Designing a minibinder against a Bacteroidales sigma-E factor

The target is an ECF RNA polymerase sigma-E factor from Bacteroidales, one of a family of proteins that direct bacterial RNA polymerase to particular promoters. The binding site lies mainly on helices near its N-terminus.

Target sequence: MSIDLNAFNKFFIDYQQRFVHFACTYVHDEAVAEDFVVESMMYYWENKDRLSADTNIPAYVLTTIKHKCIDYLRHQQVYQDASDEIARIYAWELSGRIMTLEDFEPYEVFTKEIQEIVDRTLDALPEQTRKIFVMSRNENKSHKEIAELLDITTKGVEFHISKATRTLRLALKDYLPVSLLFFYLH

The starting binder, with 70 residues and three helices: PSRGLSSSERRRYYREVKPILARLIRELMKDGSLSDEEIVRRAVEEAERLTGGNPRRLMLFAIQILVSLR

The target's site combines nonpolar side chains, including Leu5, Phe8, Phe12, Val38, Met42 and Trp45, with acidic ones, including Glu34, Asp35, Glu39 and Glu46, and the basic Lys48. All structures and effects on binding here are computed rather than measured, with each verdict reflecting how a structure prediction model rates the interface. In each round, a script edits the best design so far, called the reference, and the variant is compared with it.

Q: In round 1, what does Arg57Tyr, in the binder's helix 3, do?

A: It gives a far better predicted binder. Arg57 forms a salt bridge with target Asp35. Tyr57 instead hydrogen bonds to the side chain and backbone of Asp35 and rests against target Asp35 and Val38. Elsewhere, binder Ser7 gains a hydrogen bond to target Glu34, while the backbone of binder Leu5 loses its bond to Asp35. Tyrosine probably suits this border between acidic and nonpolar surface because it offers both a hydroxyl and a broad ring. The variant becomes the reference.

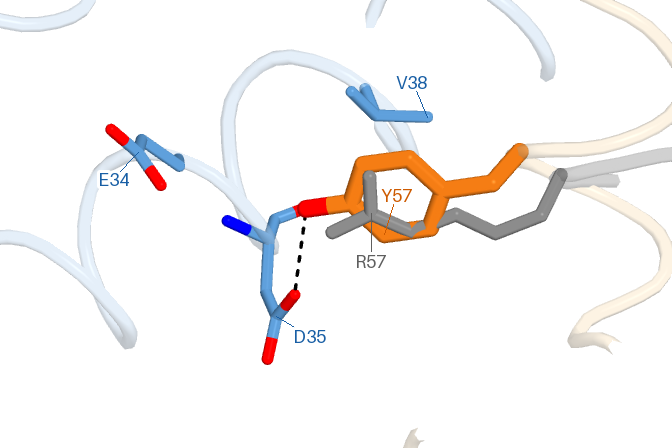
Arg57Tyr with target Glu34, Asp35 and Val38, showing the old side chain in gray, the new one in orange and the target's residues in blue. These views use one predicted model apiece and draw its polar contacts as dashes; the text follows the consensus of the predictions, so the two can differ.

Q: Round 2 makes Ser2Met in the binder's N-terminal loop. How does it fare?

A: The variant is a much poorer predicted binder, and Ser2 stays. Neither serine nor methionine makes a lasting contact with the target here, yet the salt bridge between binder Arg10 and target Glu34 disappears. The contacts do not explain how the edit leads to that loss.

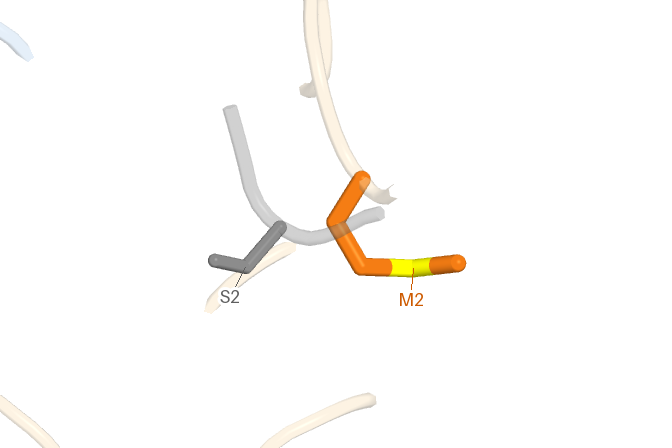
Ser2Met, with no target residue near enough to be drawn.

Q: What follows from Asp36Thr, in the binder's helix 2, in round 3?

A: A far poorer predicted binder results, so the reference stands. Asp36 lies against target Leu5, whereas the threonine variant cannot be placed on the target with confidence. Threonine removes a charge and branches close to the backbone, either of which might disturb this part of the helix.

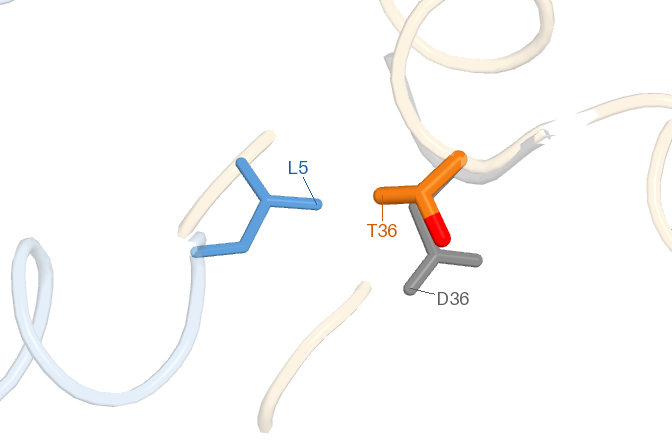
Asp36Thr beside target Leu5, with the variant laid onto the reference's pose.

Q: Round 4 puts Ser7Pro into the binder's helix 1. Does it help or hurt?

A: This is a much poorer predicted binder, and the edit is dropped. Ser7 hydrogen bonds to target Glu34, but proline has no donor and finds no steady partner. Binder Arg10 loses its bond to the backbone of target Ala31 and its salt bridge with target Asp35, and binder Tyr57 lets go of the Asp35 backbone. The backbone of the binder's loop gains hydrogen bonds, from Arg3 to Asp35 and from Gly4 to Ala31 and Asp35, but these apparently do not compensate.

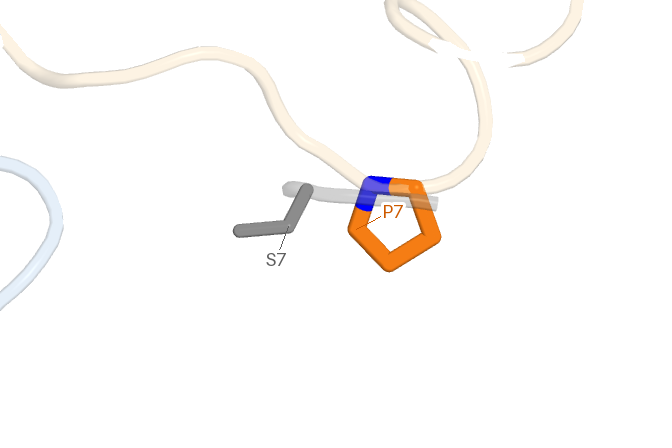
Ser7Pro, with the old binder laid onto the new pose and no target residue close enough to show.

Q: How does Leu60Val, in the binder's helix 3, turn out in round 5?

A: The design becomes a far poorer predicted binder. Leu60 nestles among target Phe12, Val38 and Met42, and with valine no reliable binding arrangement emerges. Valine is also nonpolar, but it is shorter and branches earlier, so it probably fits this patch less well. Leucine is retained.

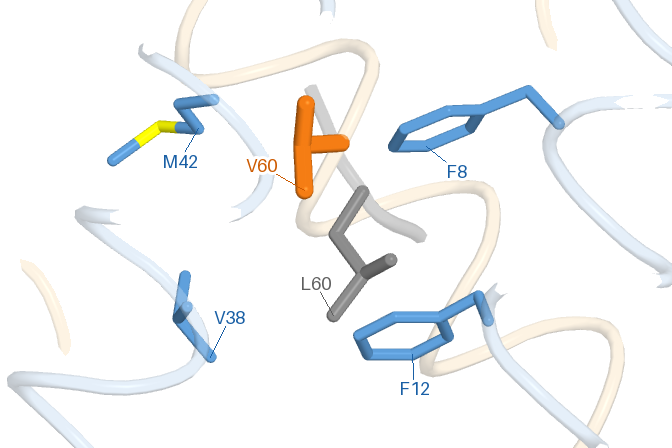
Leu60Val among target Phe8, Phe12, Val38 and Met42.

Q: Round 6 tries Gln64Arg, a turn further along the same helix. What happens?

A: Arginine makes for a much poorer predicted binder, so Gln64 remains. Glutamine only grazes target Asn9 and Phe12, while arginine settles against Phe12. However, binder Ser7 loses its hydrogen bond to target Glu34, and binder Tyr57 loses both its packing against target Asp35 and its bond to that residue's backbone. The added contact seems to come at the expense of more useful ones.

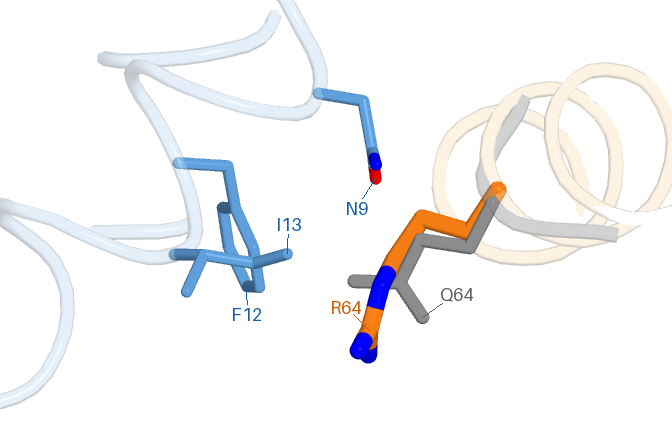
Gln64Arg with target Asn9, Phe12 and Ile13.

Q: In round 7, what is the effect of Tyr57His in the binder's helix 3?

A: The variant is a far poorer predicted binder and is set aside. Histidine keeps the hydrogen bond to target Asp35 and the contact with target Val38, but lacks tyrosine's packing against Asp35 and its bond to the backbone there. The salt bridge from binder Glu37 to target Lys48 also goes. The smaller ring plausibly cannot span everything that tyrosine reaches.

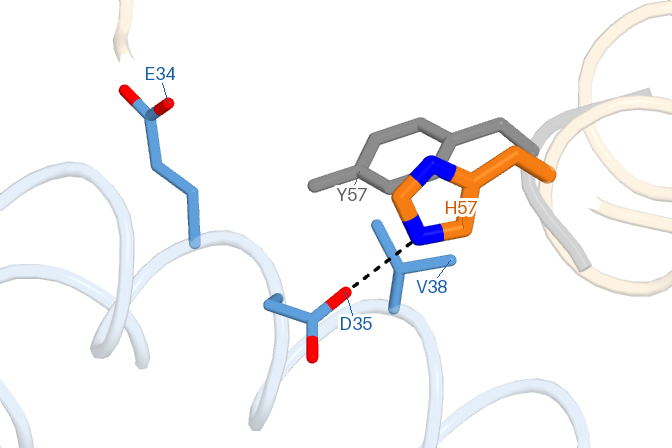
Tyr57His next to target Glu34, Asp35 and Val38.

Q: Round 8 returns to the binder's helix 1 with Ser7His. How does it compare?

A: It is a poorer predicted binder than the reference, which is unchanged. Serine's hydrogen bond to target Glu34 is lost, and histidine makes no stable contact in its place. Binder Arg10 loses its bond to the backbone of target Ala31, and binder Tyr57 loses its packing on target Asp35 and its bond to that backbone. Together with the proline result, this suggests that a small hydrogen bond donor helps seat this edge of the interface.

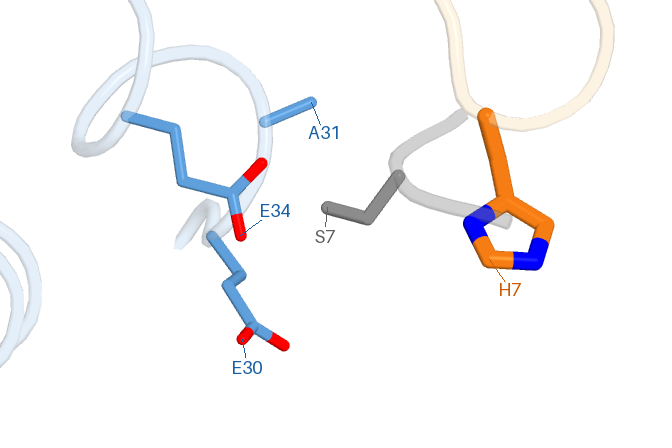
Ser7His near target Glu30, Ala31 and Glu34.

Q: Round 9 combines Arg56Tyr, Met59Gln and Leu66Val, all in the binder's helix 3. What is the result?

A: Together they yield a much poorer predicted binder, and the combination is discarded. In the reference, Arg56 lies along target Glu39 and Met42 and forms a salt bridge with Glu39, Met59 leans on Met42, and Leu66 just brushes target Leu5. The variant has no dependable placement on the target. Losing a positive charge beside acidic residues is a possible cause, but this round cannot separate the edits.

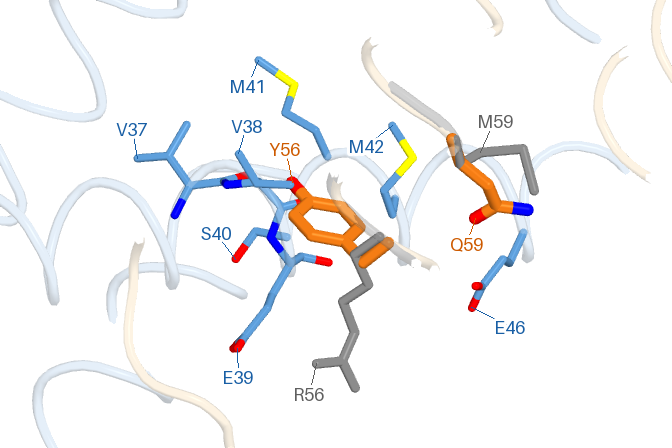
Arg56Tyr and Met59Gln, with the variant laid onto the reference's pose, alongside target residues including Val38, Glu39, Met42 and Glu46.

Q: What does Tyr57Leu, in the binder's helix 3, bring in round 10?

A: It produces a far poorer predicted binder, so tyrosine stays. Tyr57 hydrogen bonds to target Asp35 and covers Asp35 and Val38, while the leucine variant's position on the target is uncertain. Leucine offers nonpolar bulk, but its side chain cannot hydrogen bond. The results for arginine, histidine and leucine suggest that this position favors a large ring with a donor at its tip.

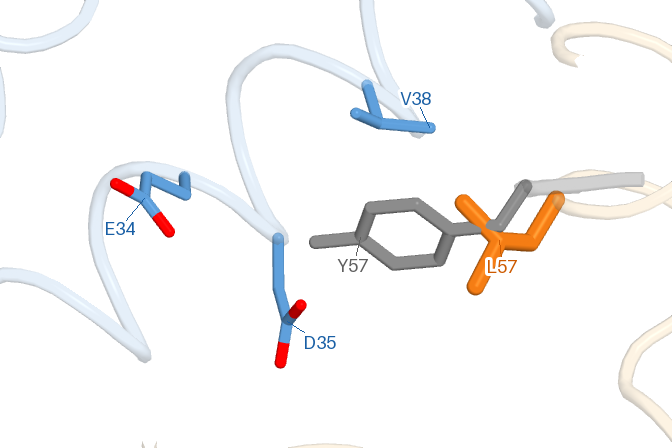
Tyr57Leu with target Glu34, Asp35 and Val38.

Q: Round 11 introduces Asp36Phe in the binder's helix 2. Which way does it go?

A: The outcome is a much poorer predicted binder, and Asp36 is kept. Aspartate's contact with target Leu5 might seem to invite a nonpolar replacement, but phenylalanine leaves the model unsure how the chains meet. Since the much smaller threonine does the same, bulk alone is an unlikely explanation. Aspartate's charge or its effect on the helix may matter, though the contacts do not settle this.

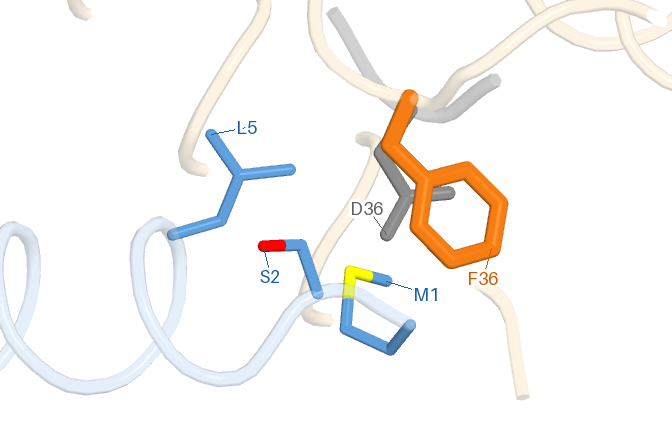
Asp36Phe beside target Met1, Ser2 and Leu5.

Q: In round 12, how does the binder respond to Leu60Met in helix 3?

A: It becomes a far poorer predicted binder, and the reference holds. Leucine's packing against target Phe12, Val38 and Met42 gives way to a complex that cannot be modelled confidently. With both the shorter valine and the longer, more flexible methionine disfavored, the patch appears to select for shape as well as nonpolar character.

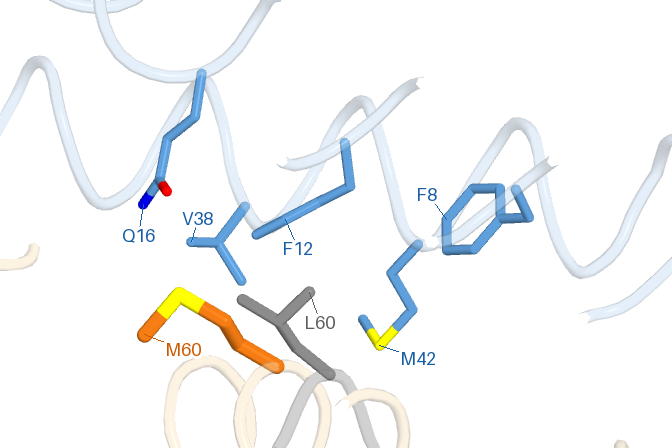
Leu60Met with target Phe8, Phe12, Gln16, Val38 and Met42.

Q: Round 13 makes Met59Gln alone, in the binder's helix 3. What happens?

A: The variant is a better predicted binder and takes over as the reference. Like methionine, glutamine rests on target Met42, but its amide also hydrogen bonds to target Glu46. Binder Ile63 gains contact with Met42 as well. A side chain of similar length with a polar tip seems well suited to a spot where nonpolar surface meets a carboxylate. This edit is also part of the round 9 combination, which shows that a losing set can hide a helpful member.

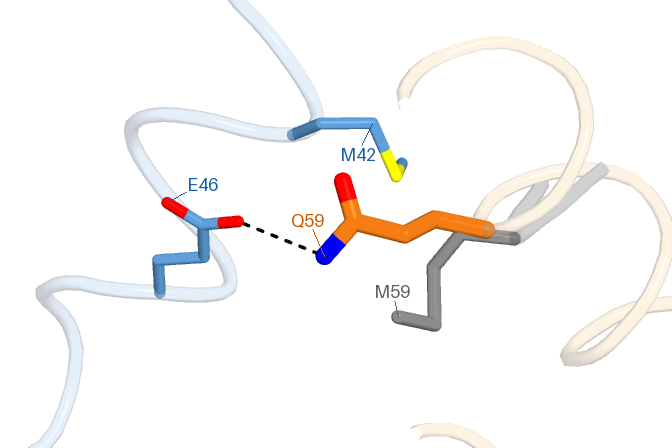
Met59Gln next to target Met42 and Glu46.

Q: What comes of Arg56His, in the binder's helix 3, in round 14?

A: Histidine gives a much poorer predicted binder, so arginine remains. In the current reference, Arg56 stretches across target Glu39 and Met42 and forms a salt bridge with target Glu46. Histidine keeps only the contact with Glu39. The binder shifts, and the hydrogen bonds from its Ser7 to target Glu34 and from its Gln59 to Glu46 are lost. Being shorter and mostly uncharged, histidine probably cannot hold this acidic stretch as arginine does.

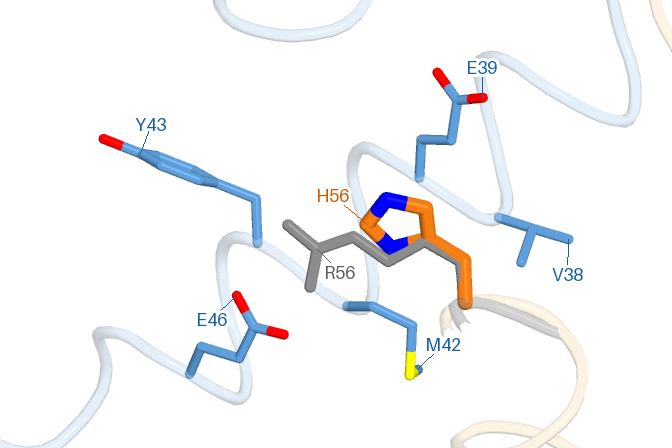
Arg56His among target Val38, Glu39, Met42, Tyr43 and Glu46.

Q: Round 15 tests Lys18Arg in the binder's helix 1. How does it fare?

A: This variant is a poorer predicted binder, and Lys18 is retained. The edit preserves the positive charge, and neither side chain touches the target consistently, so the contacts offer no explanation.

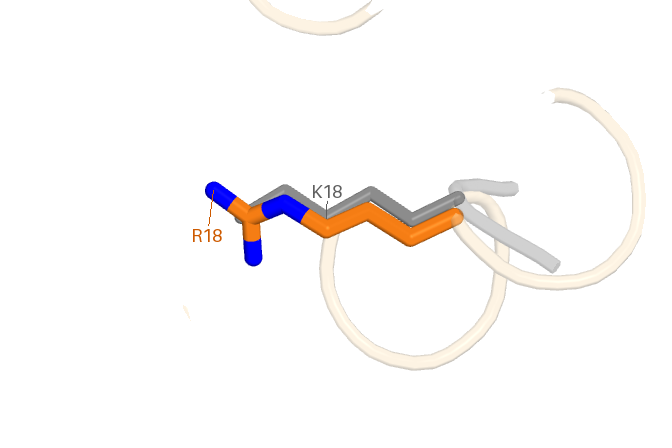
Lys18Arg, with no target residue within drawing distance.

Q: Round 16 combines Arg15Ala in the binder's helix 1, Val44Ala in helix 2 and Leu66Val in helix 3. What is their joint effect?

A: They make a better predicted binder, and all three are carried forward. Positions 15 and 44 have no steady contact with the target before or after, and Val66 touches target Leu5 as Leu66 does in the reference. Binder Ile63 loses its contact with target Met42. These contacts do not account for the gain, and no single edit can be credited. Since Gln59 and Val66 are accepted together here, Arg56Tyr is the likeliest source of the loss in round 9, although it is never tested alone.

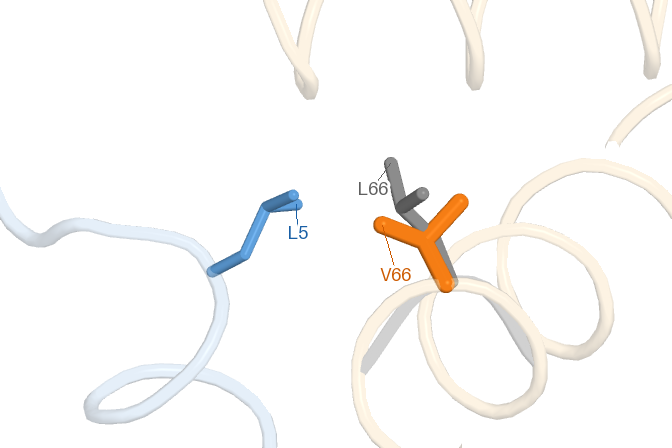
Leu66Val beside target Leu5.

The round 16 design is the best overall and a far better predicted binder than the starting design, with a confidently modelled interface. It carries Arg15Ala, Val44Ala, Arg57Tyr, Met59Gln and Leu66Val.

Final sequence: PSRGLSSSERRRYYAEVKPILARLIRELMKDGSLSDEEIVRRAAEEAERLTGGNPRYLQLFAIQIVVSLR

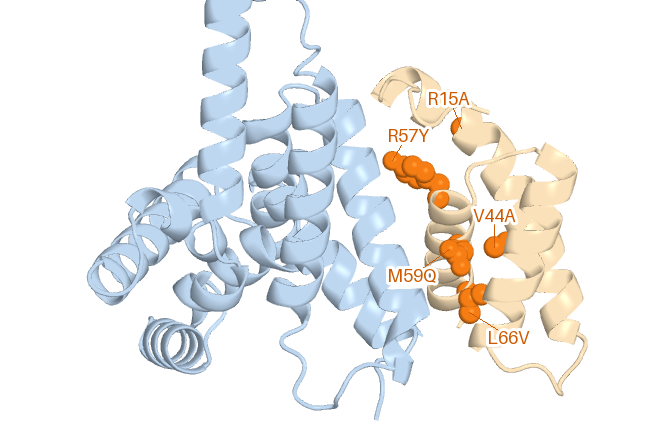
The whole final complex, with the target in pale blue, the binder in pale orange and the side chains that differ from the start as orange spheres.

Against this target, the predictions favor a binder whose helix 3 covers the nonpolar patch and bonds to the acidic residues beside it. Leucine is preferred at binder position 60, against target Phe12, Val38 and Met42. Binder Ile63 extends that surface over target Leu5, Phe8 and Trp45, and binder Val66 and Val67 also meet Leu5, although positions 63 and 67 are never varied.

Along the acidic edge, the favored side chains both pack and make polar bonds. These are tyrosine at binder position 57 for target Asp35 and Val38, arginine at 56 for target Glu39, Met42 and Glu46, and glutamine at 59 for Met42 and Glu46. Around them, binder Ser7 and Arg10 engage target Glu34, binder Arg3 pairs with target Glu39, binder Asp36 rests on target Leu5, and binder Glu37 pairs with target Lys48.

In the binder, the predictions argue against valine or methionine at 60, arginine, histidine or leucine at 57, histidine and probably tyrosine at 56, proline or histidine at 7, threonine or phenylalanine at 36, and arginine at 64. They also disfavor Ser2Met and Lys18Arg, so a position with no steady target contact is not necessarily free to change.